# Changing a minibinder against a Clp protease subunit

The target is the protease subunit of ATP-dependent Clp proteases from Lactococcus lactis.

Target sequence: MKRKEKIVKTLKFNGTIIPDALGPVYDFIKRSNVTPKTMTDFLENAKGEDVLLSMSSGGGEITAASDMYTALKKYPGKVNVEITGNSASAATIVMLGADHVAISPVHQ

Starting binder sequence: MDFEDMSAEEIVEELFYLMGEANGSPDEVIKQVKMILDELKEIMIDLGREEKFEEMKEVVDKYEERLKNQ

All structures and binding effects described here were computed, not measured.

Round 1. I11V shortened a side chain in the binder's first helix that rested against target Phe28. Versus the parent sequence, the variant was predicted to be about as good a binder. Its position on the target was uncertain, leaving the effect of losing one carbon unclear, and the change was not kept.

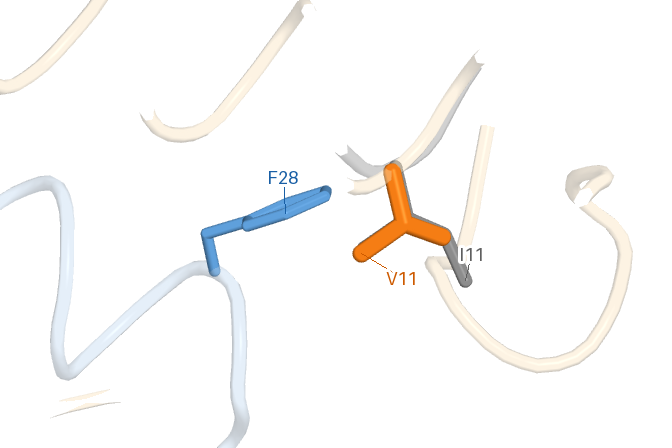
I11V beside target Phe28, with the old side chain in gray, the new one in orange and the target in blue. In every panel, a dashed line is a polar contact in that particular model; the description keeps to bonds found in a majority of the models.

Round 2. I43V+L47W+D61E altered binder Ile43, which leaned on target Arg31, and two residues without consistent target contacts. Once these changes were in the sequence, predicted affinity was lower. No reliable complex emerged to suggest which was responsible, and all were dropped.

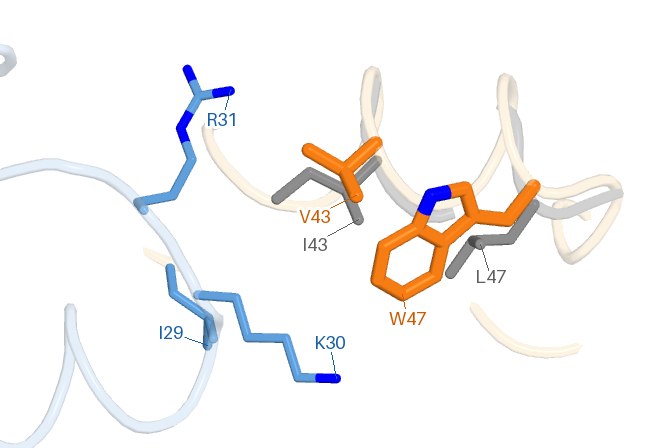
I43V and L47W, overlaid on the parent's pose, with target Ile29, Lys30 and Arg31.

Round 3. F3W enlarged a ring near the binder's N-terminus that lay against target Phe28, Ile29 and Lys30. Binding-wise, the variant was predicted to be impaired. It could not be placed with confidence, but tryptophan may have been too bulky here. Phe3 stayed.

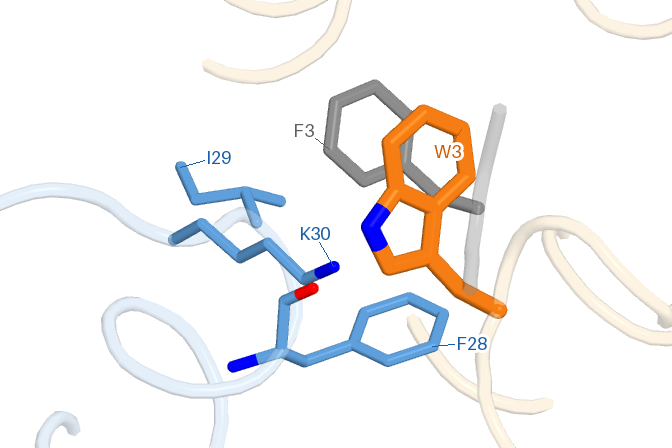
F3W with target Phe28, Ile29 and Lys30.

Round 4. I43M put a longer, unbranched side chain at the binder's contact with target Arg31. Versus the parent sequence, this variant was computed to be the weaker binder and was set aside. Its pose was unresolved, though flexible methionine could cost more to hold in place than isoleucine.

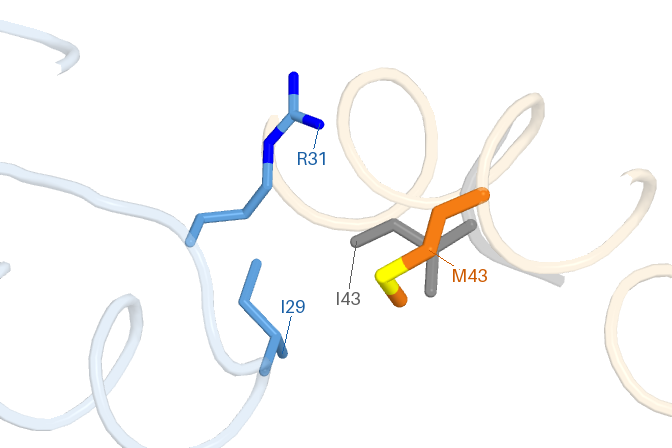
I43M, overlaid on the parent's pose, with target Ile29 and Arg31.

Round 5. E14Y+G24L+D38P replaced binder Glu14, which touched target Phe28, and two residues with no regular target contact. With all three in place, predicted affinity was higher, and this became the parent sequence. Tyr14 still met Phe28, plausibly suiting its ring better than a charged group did, while Leu24 and Pro38 formed no lasting contacts. Along the binder's second helix, Met35 reached target Glu61, Glu39 hydrogen-bonded to target Thr16, and Glu42 formed a salt bridge with target Arg31, although Ile36 left target Val25. Proline may have reshaped that helix, but no single change could be credited.

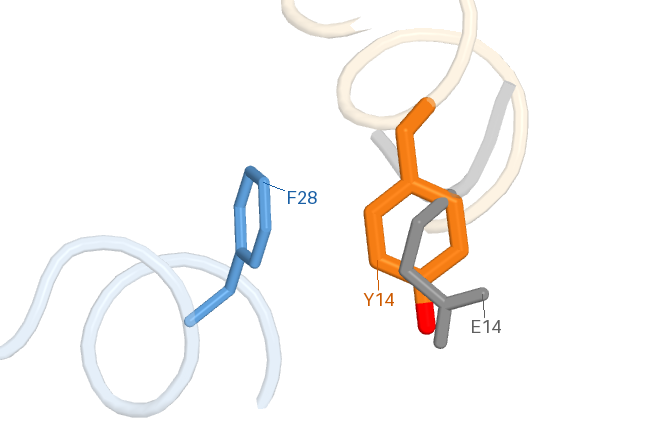
E14Y beside target Phe28.

Round 6. Q32S shortened a second-helix binder residue that lay against target Leu22. Modelled binding was greatly improved, and the change was carried forward. Ser32 still touched Leu22. Binder Ile36 regained target Val25 and lost target Tyr26, while binder Met19 lost Val25. A smaller side chain may have let the helix settle better, although these contacts hardly explain so large a gain.

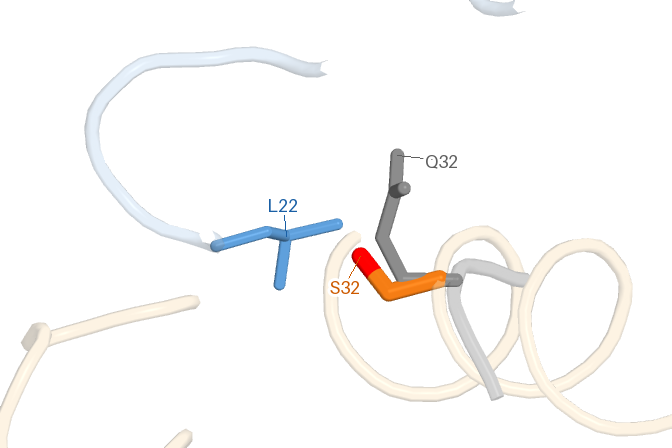
Q32S beside target Leu22.

Round 7. I11M+E39A+E42V changed binder Ile11, which grazed target Phe28, and two binder glutamates that formed salt bridges with target Arg31. Glu39 also hydrogen-bonded to target Thr16 and Tyr26. Versus the parent sequence, the variant was predicted to be a far weaker binder and was discarded. No dependable pose was found. Alanine and valine cannot make those polar bonds, a likely cause, though Met11 may have contributed.

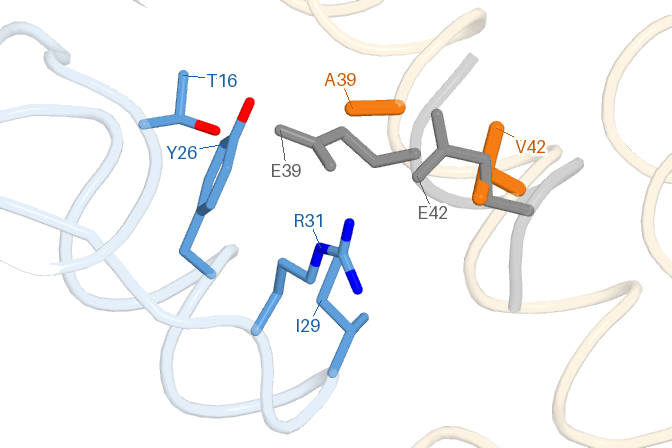
E39A and E42V with target Thr16, Tyr26, Ile29 and Arg31.

Round 8. L18K introduced a charge where the binder's leucine nestled against target Pro24, Val25 and Phe28. Once it was in the sequence, computed affinity was lower. Lys18 only brushed Pro24 and Val25 and missed Phe28, probably because its charged tip prefers water to a nonpolar patch. New contacts from binder Ile36 to target Tyr26 and binder Leu40 to target Ile29 did not compensate, so Leu18 remained.

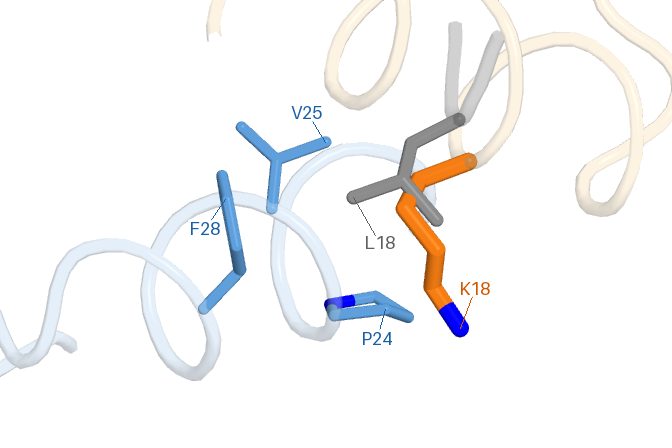
L18K with target Pro24, Val25 and Phe28.

Round 9. F3P+A22K replaced binder Phe3, then against target Phe28 and Ile29, and binder Ala22, which just reached target Ala21. Binding-wise, the pair was predicted to be severely impaired and was not kept. The complex was uncertain; either losing the ring or putting a long, charged residue in alanine's place could have been costly.

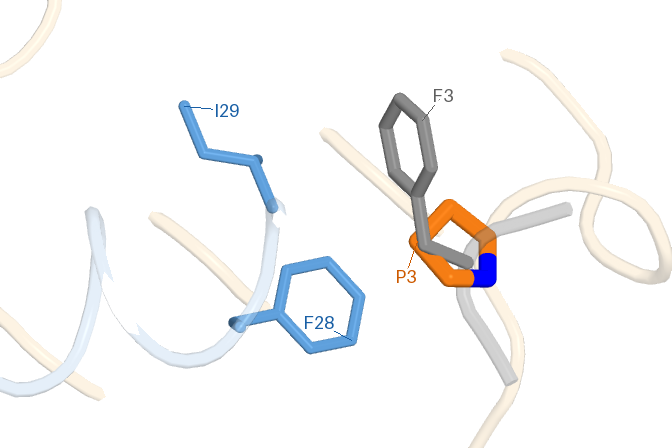
F3P with target Phe28 and Ile29.

Round 10. L24Q+E39D+E42R changed binder Leu24, lightly touching target Ala21 and Leu22, and both glutamates paired with target Arg31. Against the parent sequence, the variant was modelled as a much weaker binder and was dropped. Gln24 skimmed only Leu22, and Asp39 kept the hydrogen bonds and salt bridge. Arg42 made only slight contact with Arg31, so replacing an attraction with like charges was a plausible cause.

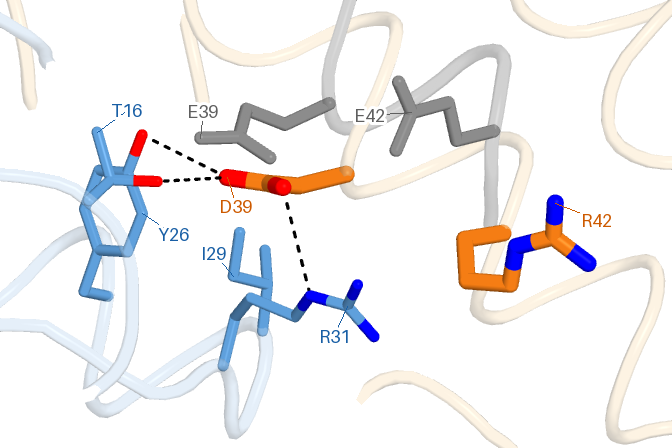
E39D and E42R with target Thr16, Tyr26, Ile29 and Arg31.

Round 11. A22R, made alone, replaced the small binder residue at the edge of target Ala21. With arginine there, predicted affinity was far lower, and Ala22 was retained. The variant had no trustworthy pose. Together with round 9, this suggested that the position poorly tolerates a long, positive side chain.

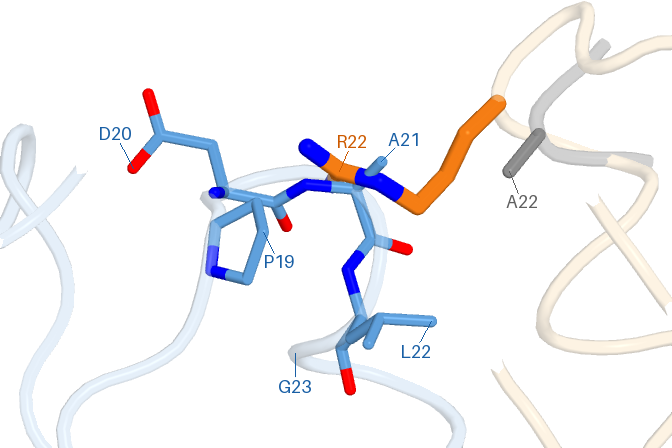
A22R, overlaid on the parent's pose, with target Pro19, Asp20, Ala21, Leu22 and Gly23.

Round 12. I11V+I43V trimmed two binder isoleucines, the first grazing target Phe28 and the second resting on target Ile29 and Arg31. Predicted binding was improved, giving a new parent sequence. Val11 sat more firmly against Phe28, while Val43 touched its partners only lightly. Binder Phe3 gained target Lys30, and binder Leu40 gained target Ile29, perhaps because the shorter side chains allowed a closer fit. Neither valine had brought a gain in rounds 1 and 2, so their value may depend on each other or on the changes adopted since.

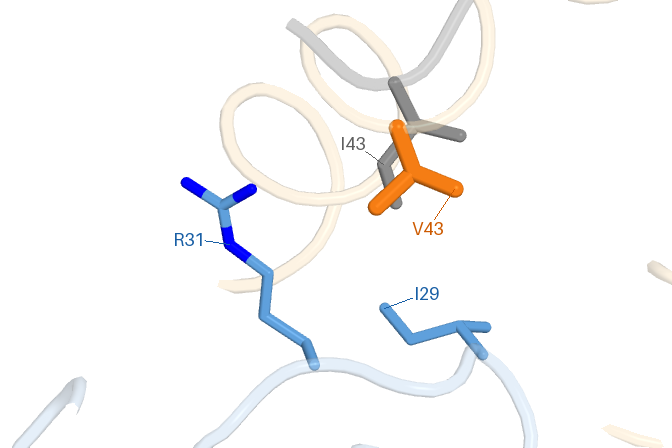
I43V with target Ile29 and Arg31.

Round 13. L15M replaced a first-helix binder leucine that contacted target Phe28. Versus the parent sequence, the variant was predicted to be the stronger binder and took its place. Met15 touched target Val25 as well as Phe28, suggesting that its longer, flexible chain covered more of the nonpolar patch.

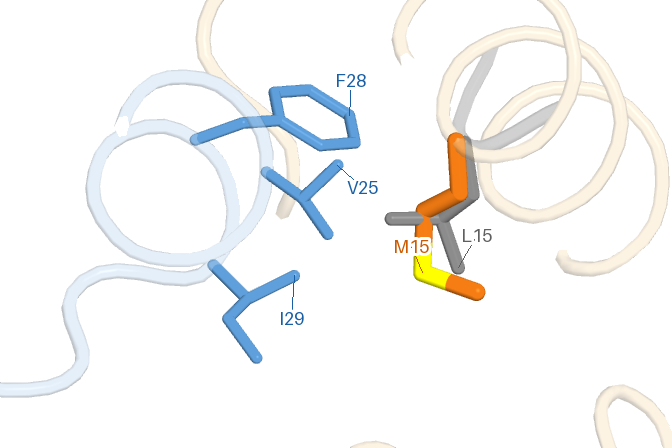
L15M with target Val25, Phe28 and Ile29.

Round 14. E39D shortened the binder acid that bonded to target Thr16, Tyr26 and Arg31. Once it was in the sequence, computed affinity was essentially unchanged, and Glu39 stayed. Asp39 preserved both hydrogen bonds and the salt bridge, so the acidic group seemed to matter more than its reach. This also pointed toward L24Q or E42R as the cause in round 10.

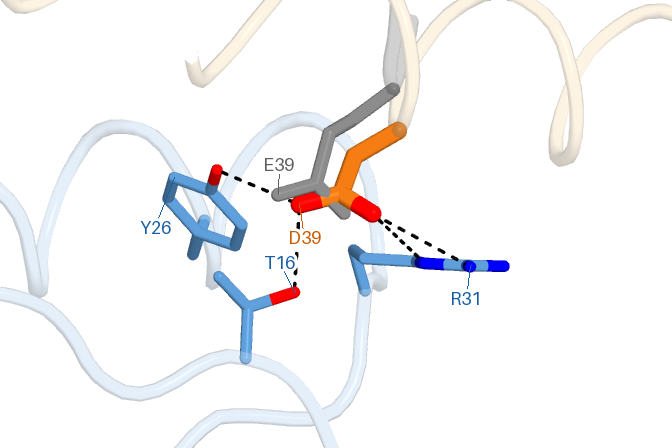
E39D with target Thr16, Tyr26 and Arg31.

Round 15. L18I+I36Y+E39W changed binder Leu18, against target Pro24, Val25 and Phe28; binder Ile36, against Val25; and binder Glu39, with its polar bonds. Binding-wise, the variant was predicted to be greatly impaired and was discarded. It could not be positioned reliably. Losing the acid and crowding the interface with two large rings were plausible causes, but their effects could not be separated from that of Ile18.

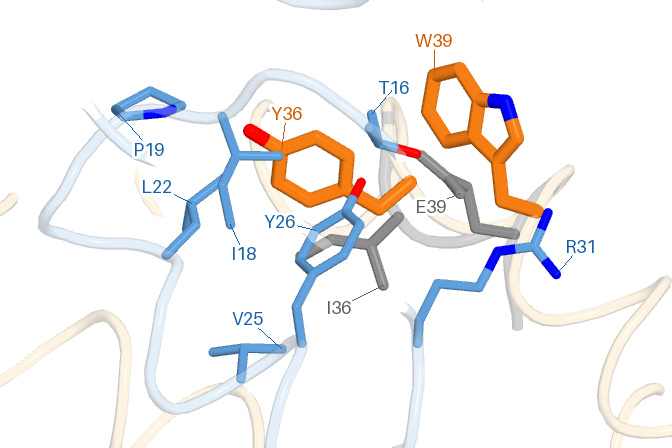
E39W and I36Y, overlaid on the parent's pose, with target Thr16, Ile18, Pro19, Leu22, Val25, Tyr26 and Arg31.

Round 16. L40V shortened the binder residue lying against target Ile29. Compared with the parent sequence, the variant was modelled as the weaker binder, so Leu40 remained. Val40 still touched Ile29, but binder Leu24 lost target Ala21, and binder Glu39 fitted less snugly against target Thr16 and Arg31. Valine, smaller and less suited to helices, may have loosened the fit.

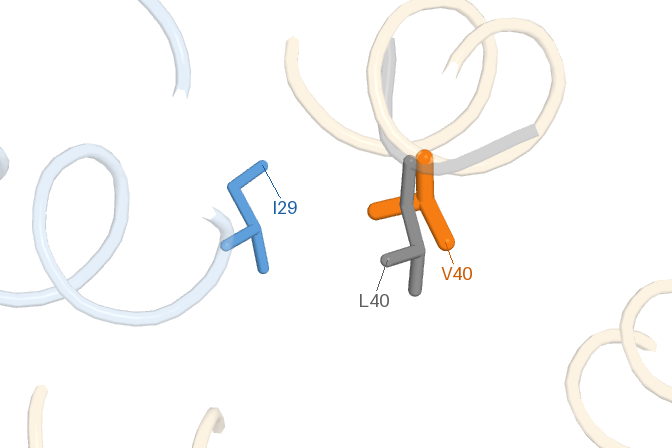
L40V beside target Ile29.

Round 17. F3M removed the binder ring that met target Phe28, Ile29 and Lys30. With methionine there, predicted affinity was about the same, and the change was not adopted. Met3 kept Phe28 and Ile29 but not Lys30, and binder Met15 lost target Val25. A moderately sized nonpolar side chain apparently sufficed.

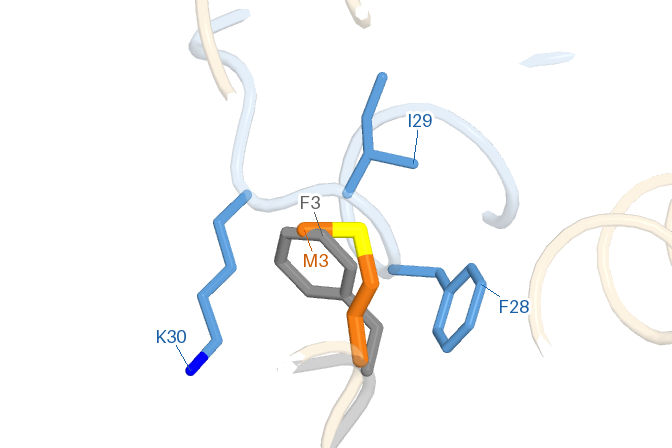
F3M with target Phe28, Ile29 and Lys30.

Round 18. M6Y+E42R+V43M changed binder Met6, which touched target Phe28, and binder Glu42 and Val43, both against target Arg31. Computed binding was severely impaired, and the changes were dropped. Tyr6 kept Phe28 and Met43 added target Ile29, but Arg42 put a positive charge beside Arg31. Binder Met15 and Ile36 lost target Val25, and binder Leu24 lost target Ala21. Repulsion probably contributed, though methionine at 43 had also been unfavorable in round 4.

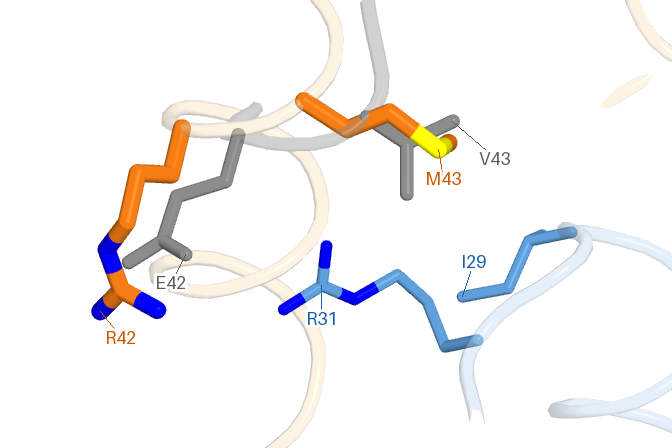
V43M and E42R with target Ile29 and Arg31.

The best design came from round 13 and carried I11V+E14Y+L15M+G24L+Q32S+D38P+I43V. It had a confidently modelled interface and was predicted to bind far better than the starting design.

Final binder sequence: MDFEDMSAEEVVEYMFYLMGEANLSPDEVIKSVKMILPELKEVMIDLGREEKFEEMKEVVDKYEERLKNQ

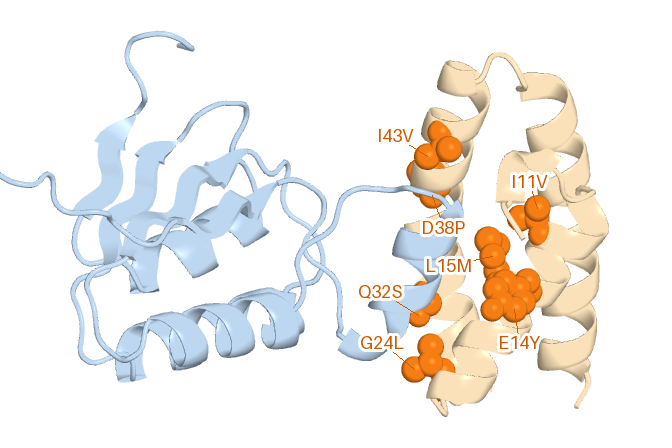
The final complex, with the target in pale blue, the binder in pale orange and side chains that differ from the start as orange spheres.

For this target, the predictions favor nonpolar cover over its Pro24, Val25, Phe28 and Ile29. Binder Phe3, Met6, Val11, Tyr14, Met15 and Leu18 surround Phe28, while Ile36 meets Val25 and Leu40 meets Ile29. Methionine is preferred to leucine at binder position 15, and position 3 accepts phenylalanine or methionine. Near target Ala21 and Leu22, small residues are favored: alanine at binder position 22 and serine at 32.

The predictions also favor acids facing target Arg31: glutamate at binder position 42, and glutamate or aspartate at 39, which also hydrogen-bonds to target Thr16 and Tyr26. They argue against positive charges at binder positions 18 and 22, tryptophan at 3, valine at 40 and methionine at 43. Arginine at 42 and loss of the acid at 39 also look unfavorable, although both were tested only alongside other changes.